# Mutating a nanobody against FlgC

The target, flagellar basal-body rod protein FlgC from Aquifex aeolicus: MMDIFNALDISASGMYAQRIRMNTVASNLANYESFKSDGTPFNRLVPVFEAVENLEDPSEVYVNVREIREVPGFKLIYDPENPNADERGYVRLPNIEPVKEMVDMITAVRSYEANLKAFSLTKEIFERTFEAWK

The starting binder, a nanobody: ELQLVESGGGLVQAGGSLTVSCAASGFTLMDRGIGWSRQAPGKERELVAGISLFGITAYADTVKGRFTISRDNAKNTLYLQMNSLKPEDTAMYYCARIFLTLSAKRARYDYWGQGTQVTVSG

The predicted pose of the binder on its target:
Amino acid sequence: MMDIFNALDISASGMYAQRIRMNTVASNLANYESFKSDGTPFNRLVPVFEAVENLEDPSEVYVNVREIREVPGFKLIYDPENPNADERGYVRLPNIEPVKEMVDMITAVRSYEANLKAFSLTKEIFERTFEAWK
Amino acid sequence: ELQLVESGGGLVQAGGSLTVSCAASGFTLMDRGIGWSRQAPGKERELVAGISLFGITAYADTVKGRFTISRDNAKNTLYLQMNSLKPEDTAMYYCARIFLTLSAKRARYDYWGQGTQVTVSG
């Protein structure tokens, strides 16, 4: 039987995880043609999530953000007019596909909204019933 | 062994402030929800305030706006800051790990301390 504090915490952990995903996607979208200070292409950011089980009730699982990983790599684009182009006219750009990042953003927003709805409903029930518990 | 030890109670004038604390030993406050209840002589115990693992708080209507629950994970200690105290707040204050379920009509309490007396005069 789920404790309502645990239900609130599970929803809150999901909201936090999806905010981190939105932030990493936003960074990737902002930097899909960017270079780092050393001249190498911006590395795509990827959040790494893990499921954490409640020790007293393993059916209650919340989400933790383990790390924000930088994924090295680049793609080659023929653009001889680009000031960063090499002798053959190619530019090394971040290995980031803006359309895929936009889809990830939509998915992250929808997941955040689902967690927010669960949290808000649970919190409303909690507040209306707190006085009844003795 | 698992223990919750309350302290900081005392005599205070109406309108005054007092902070009670609860030190946990044998477990961490990060395990689950924990809170404060109180019982005045001849009255039923009532839940006063609770705080979840992620820091989500709730308060009884009778204390909302006057009391603040908080915790210090480094000290493994729970606090209840009580402001604008009234004679009606006079009670023995207990901290406990608490379970609040939608199907239950009463809170379930684990690890019951001795309590700390708060007396509000005037």

The site combines FlgC's N-terminal region (Met1 to Ser13) and C-terminal region (Phe119 to Lys134), both partly helical, with residues such as Glu56 and Tyr62. Numbering is sequential along each chain, not by an antibody scheme. All structures and binding effects are computed predictions, not measurements.

## I51L and S52Y

Q: Would I51L with S52Y likely compromise the binder's hold?

A: Yes, the predicted hold weakens, and the starting design remains the running best. In CDR2, Ile51 grazes target Phe5, while Ser52 rests against it and hydrogen-bonds to target Asp9. Tyrosine may be too bulky here, but the candidate has no reliable pose to confirm this.

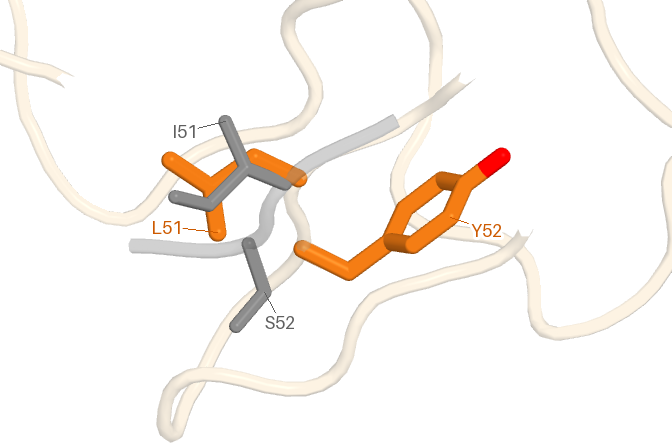
S52Y and I51L, with the old binder overlaid on the new pose, old side chains gray, new ones orange and no target residue (otherwise blue) near enough to draw. The close-ups each come from a single predicted structure, whose polar contacts are dashed; the text follows the consensus of the predictions, so the two can differ.

## K105F and Y109K

Q: Will the target be bound less tightly after K105F and Y109K?

A: Yes, looser binding is predicted. In CDR3, Lys105 skims the target's last three residues and Tyr109 lies against target Lys134. A lysine replacing that tyrosine might repel Lys134, although the candidate's placement is uncertain.

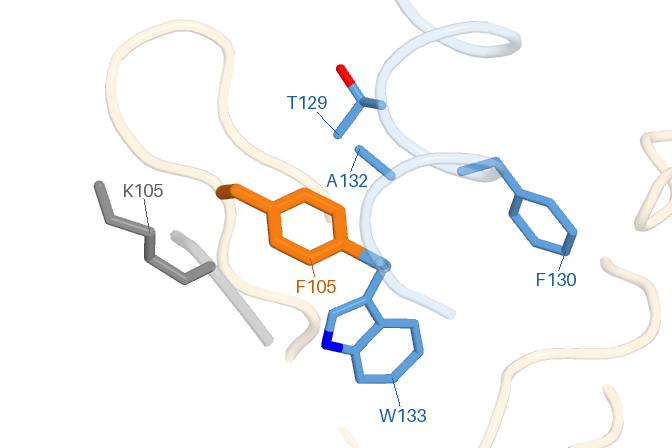
K105F with target Thr129, Phe130, Ala132 and Trp133.

## F54L and F99R

Q: Is binding impaired by F54L with F99R?

A: No, predicted binding is preserved, and the running best stands. Binder Leu54 keeps the backbone hydrogen bond to target Asp9 but loses phenylalanine's contact with target Tyr62. Binder Arg99 only brushes target Asp3, where Phe99 sits snugly.

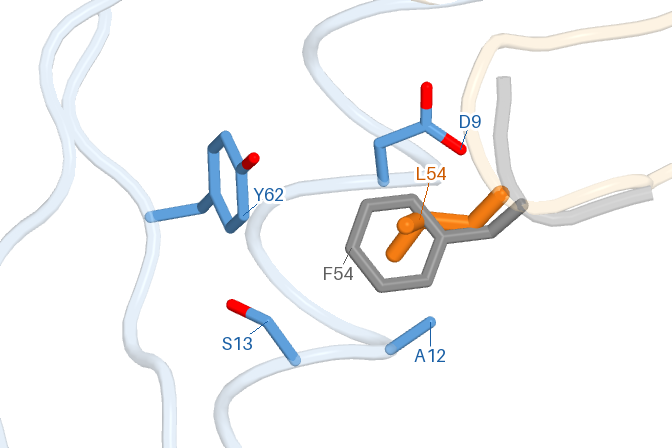
F54L with target Asp9, Ala12, Ser13 and Tyr62.

## A107W

Q: Does A107W confer improved recognition of the target?

A: No, predicted recognition worsens. Ala107 in CDR3 lightly touches target Trp133 and Lys134. With tryptophan, no dependable pose emerges, suggesting too little room for a large ring.

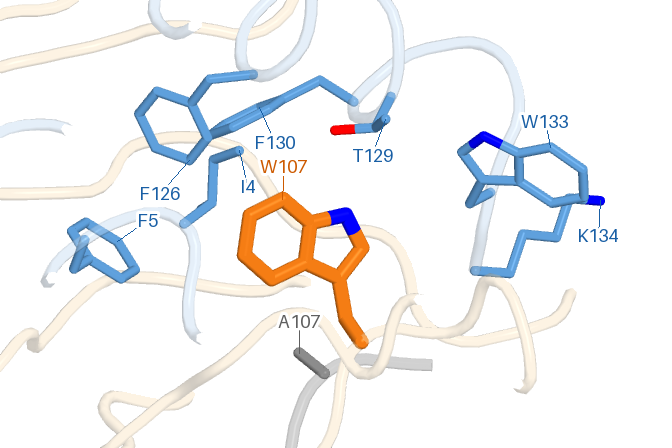
A107W with target residues including Phe130, Trp133 and Lys134.

## F54L and K105G

Q: With F54L and K105G, would the complex be more or less stable?

A: Slightly more stable, as modelled, and both mutations carry forward. Binder Leu54 retains contact with target Asp9 and Tyr62 but not Ser13. Binder Gly105 only grazes target Trp133, against which binder Ala107 now settles. Removing lysine may let CDR3 approach more closely, though neither mutation is tested alone.

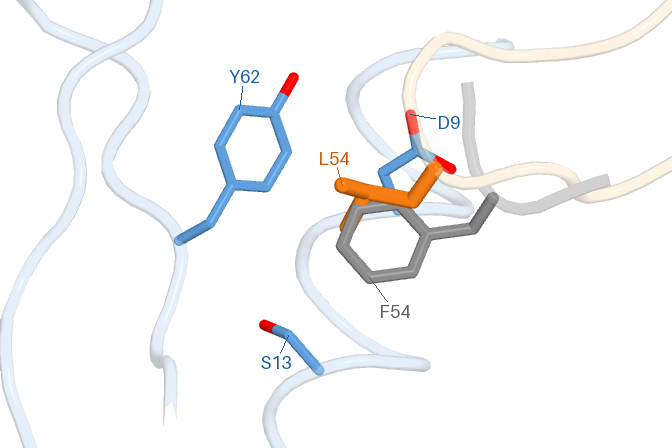
F54L with target Asp9, Ser13 and Tyr62.

## L53W and T101Y

Q: Relative to the running best, would L53W with T101Y raise or lower binding?

A: Neither is expected, so both are dropped. Binder Trp53 adds contact with target Tyr62, and binder Tyr101 reaches beyond target Met1 to Met2 and Asp3. However, binder Ala107 leaves target Trp133, possibly offsetting those gains.

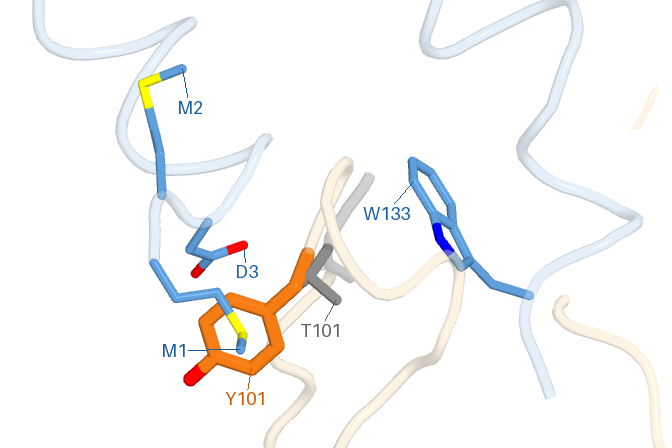
T101Y with target Met1, Met2, Asp3 and Trp133.

## G105I

Q: Would G105I likely compromise the binder's hold?

A: Unlikely; the predicted hold is similar, and glycine stays. Isoleucine meets target Thr129, whereas glycine only skims target Trp133. Elsewhere, binder Arg32 loses its salt bridge to target Glu56, and CDR3 sheds contacts with target Met1 and Asp3, perhaps an even trade.

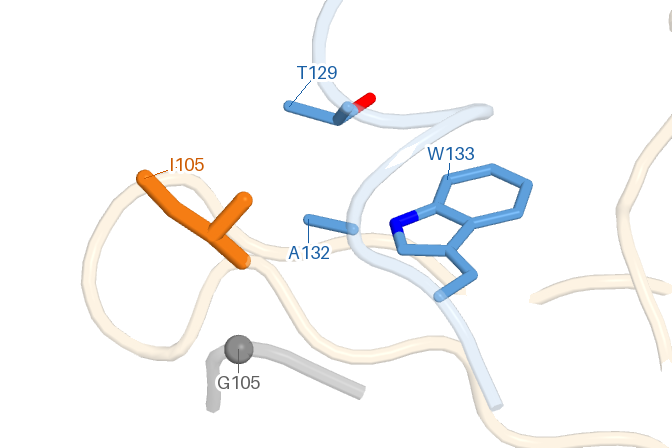
G105I with target Thr129, Ala132 and Trp133.

## R106K and Y109F

Q: Will the target be bound less tightly after R106K and Y109F?

A: Yes, less tightly, by prediction. Beforehand, binder Arg106 brushes target Trp133 and binder Tyr109 leans on target Lys134. Afterwards, the binder cannot be placed confidently, so contacts do not explain why two conservative changes cost affinity in the model.

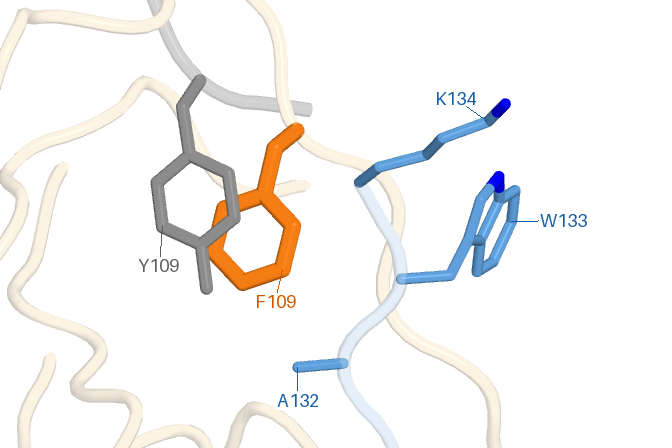
Y109F with target Ala132, Trp133 and Lys134.

## S52I and A107F

Q: Is binding impaired by S52I with A107F?

A: Yes, modelled binding suffers, and no pose is trustworthy. Isoleucine lacks the hydroxyl that binder Ser52 offers target Asp9. Phenylalanine may crowd target Trp133 where binder Ala107 fits, echoing A107W. Either could be responsible.

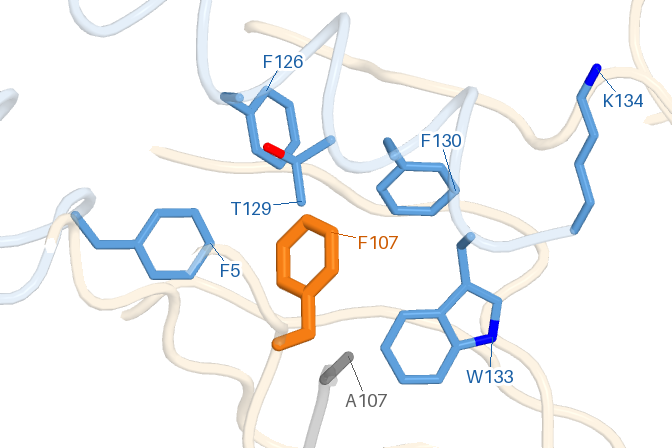
A107F with target residues including Phe126, Phe130 and Trp133.

## L100V and G105I

Q: Does L100V with G105I improve recognition of the target?

A: No; computed recognition is unaffected, and neither is kept. Binder Val100 loses leucine's contact with target Phe126 but preserves backbone hydrogen bonds to target Asp3 and Ile4. Binder Ile105 engages target Trp133 more closely than glycine does, without net benefit.

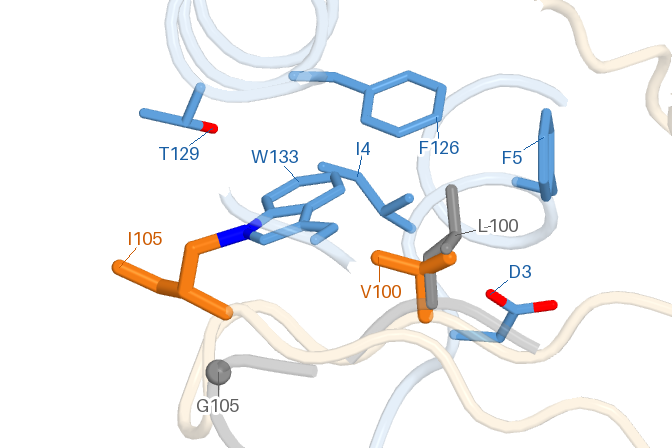
L100V and G105I with target residues including Asp3, Ile4 and Trp133.

## L100A and Y109D

Q: With L100A and Y109D, would the complex be more or less stable?

A: About equally stable, as predicted, so the running best stands. Binder Ala100 loses target Asp3 and Trp133 but keeps the backbone bond to target Ile4, which needs no long side chain. Binder Asp109 contacts target Trp133 instead of Lys134.

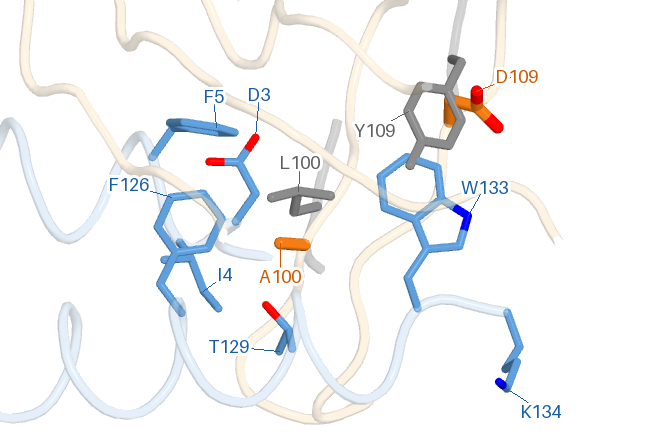
L100A and Y109D with target residues including Ile4, Phe126, Trp133 and Lys134.

## G33P

Q: Would G33P be expected to raise or lower binding?

A: It is expected to raise it, and it joins the running best. In CDR1, Gly33 scarcely reaches target Phe5, whereas proline sits against the ring. Binder Leu102 also gains a backbone hydrogen bond with target Met2, and binder Arg32 switches its salt bridge from target Glu56 to Asp57. Proline plausibly helps by adding nonpolar surface and stiffening the loop.

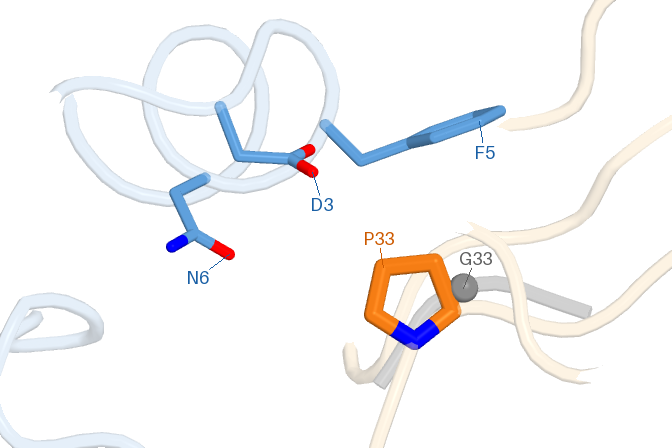
G33P with target Asp3, Phe5 and Asn6.

## A58L and F99R

Q: Would A58L with F99R likely compromise the binder's hold?

A: Unlikely; the predicted hold tightens, and both carry forward. In CDR2, Leu58 keeps alanine's contacts with target Phe5 and Phe126 and adds Leu8. Binder Leu47 shifts from target Phe130 to Phe126 and Trp133. Binder residue 99 only grazes target Asp3 before and after. Better filling of the hydrophobic patch is a reasonable explanation, but no candidate isolates A58L.

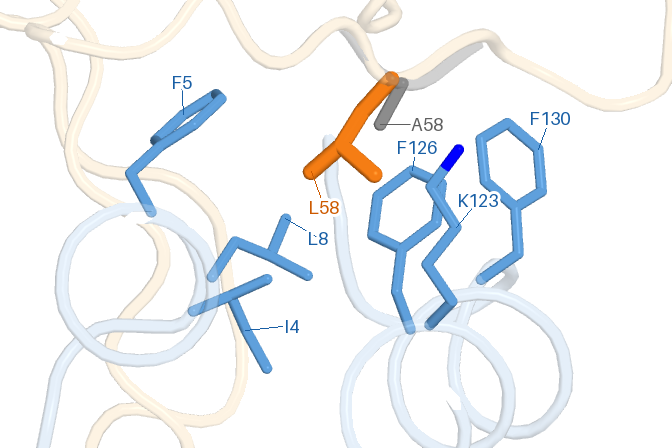
A58L with target residues including Phe5, Leu8 and Phe126.

## L100V and R106K

Q: Will the target be bound less tightly after L100V and R106K?

A: Yes, computed binding loosens. Binder Val100 keeps its backbone bonds but loses leucine's packing against target Ile4, Phe5 and Trp133, while binder Lys106 moves against Trp133. Lost packing may matter, but earlier candidates tolerate valine and alanine, so any cost seems to depend on the surrounding mutations.

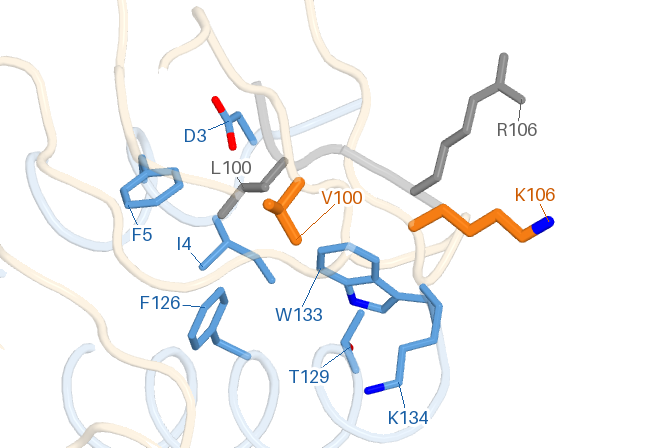
L100V and R106K with target residues including Ile4, Phe5 and Trp133.

## T57Q

Q: Is binding impaired by T57Q?

A: No, it is predicted to hold steady, and threonine stays. Binder Thr57 only brushes target Lys123, and glutamine finds no lasting partner, suggesting that this side chain contributes little.

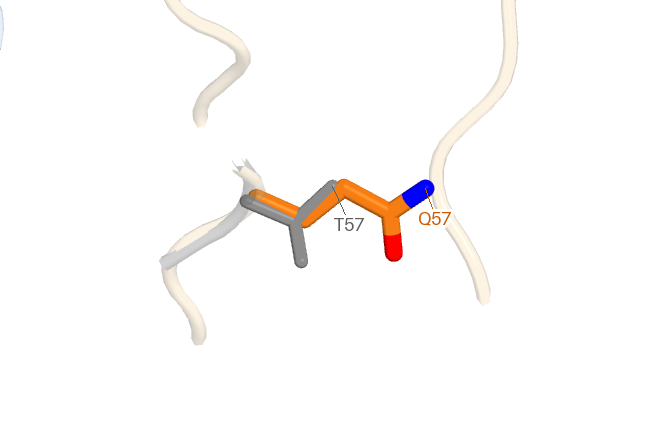
T57Q, with no target residue near enough to draw.

## T57Q and S103I

Q: Does T57Q with S103I improve recognition of the target?

A: No; modelled recognition is similar, and neither is adopted. Binder residue 57 still skims target Lys123, and binder Ile103 touches target Met1 just as serine does. Its extra nonpolar bulk finds no new partner.

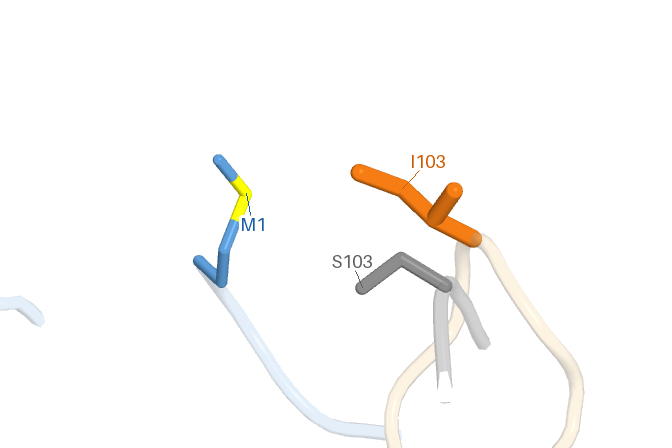
S103I with target Met1.

## S52T and A107P

Q: With S52T and A107P, would the complex be more or less stable?

A: About equally stable, as computed, leaving the running best in place. Binder Thr52 retains a hydroxyl and the hydrogen bond to target Asp9, and also reaches target Leu8. Binder Pro107 rests against target Trp133 like alanine. Compactness may explain why both are tolerated.

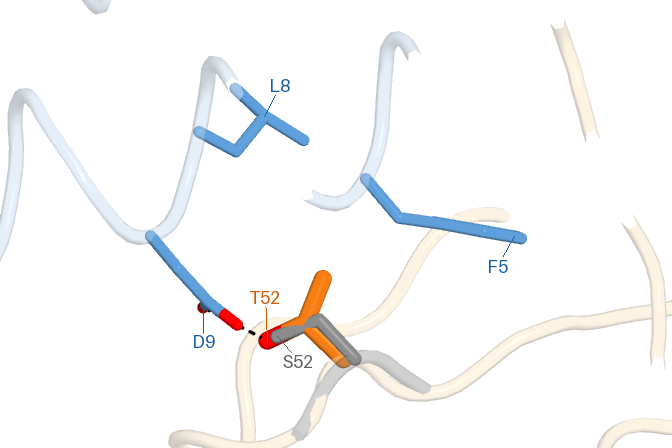
S52T with target Phe5, Leu8 and Asp9.

## R106K

Q: Would R106K alone be expected to raise or lower binding?

A: Neither; predicted binding is about the same, and arginine stays. Both side chains merely graze target Ala132 and Trp133. This hints that the earlier setbacks involving R106K arise from its partner mutations or the combinations.

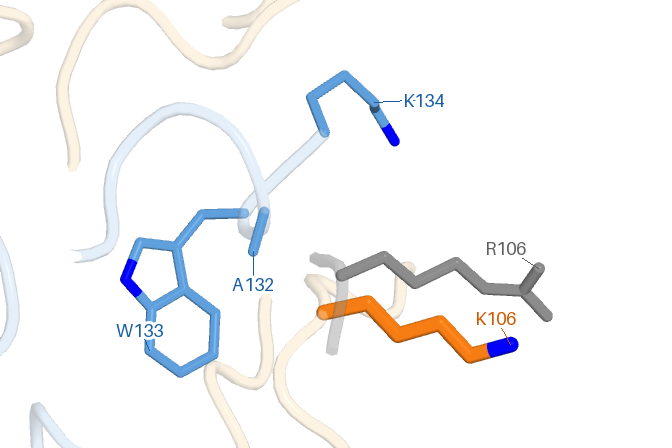
R106K with target Ala132, Trp133 and Lys134.

## The overall best

The best design carries G33P, F54L, A58L, F99R and K105G. It is predicted to bind far better than the start, with moderate confidence in its modelled interface.

Its sequence: ELQLVESGGGLVQAGGSLTVSCAASGFTLMDRPIGWSRQAPGKERELVAGISLLGITLYADTVKGRFTISRDNAKNTLYLQMNSLKPEDTAMYYCARIRLTLSAGRARYDYWGQGTQVTVSG

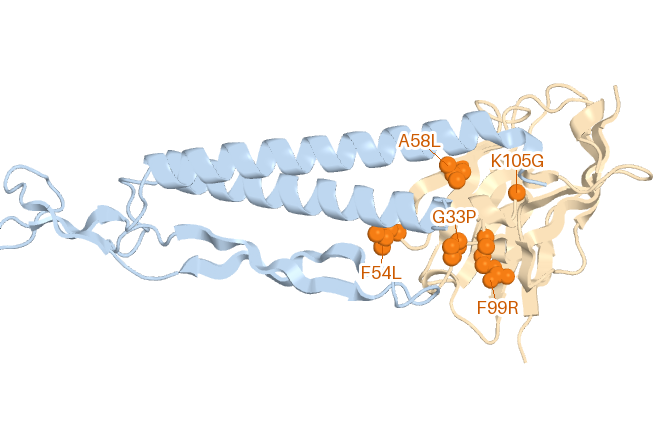
The final complex, with the target pale blue, the binder pale orange and mutated side chains as orange spheres.

## What FlgC wants from a binder

The predictions favor nonpolar side chains of modest size over target Ile4, Phe5, Leu8, Phe126 and Trp133. Binder Pro33, Leu47, Ile56, Leu58, Ile98, Leu100 and Leu102 supply them, with Pro33 the only gain demonstrated by a single mutation.

They also favor a small hydroxyl side chain at binder position 52, which joins the backbone of residues 53 and 54 in holding target Asp9, and a compact residue at binder position 107 beside target Trp133. The backbone of binder Leu100 bonds to target Asp3 and Ile4, while binder Arg32, Glu44 and Lys64 form salt bridges with target Glu56, Lys134 and Glu127, respectively.

The predictions argue against large rings at binder position 107 and, from paired mutations only, against bulk at 52. Shortening binder Leu100 or replacing Tyr109 gives mixed results, and enlarging binder residues 53, 57, 101 or 103 brings no predicted gain.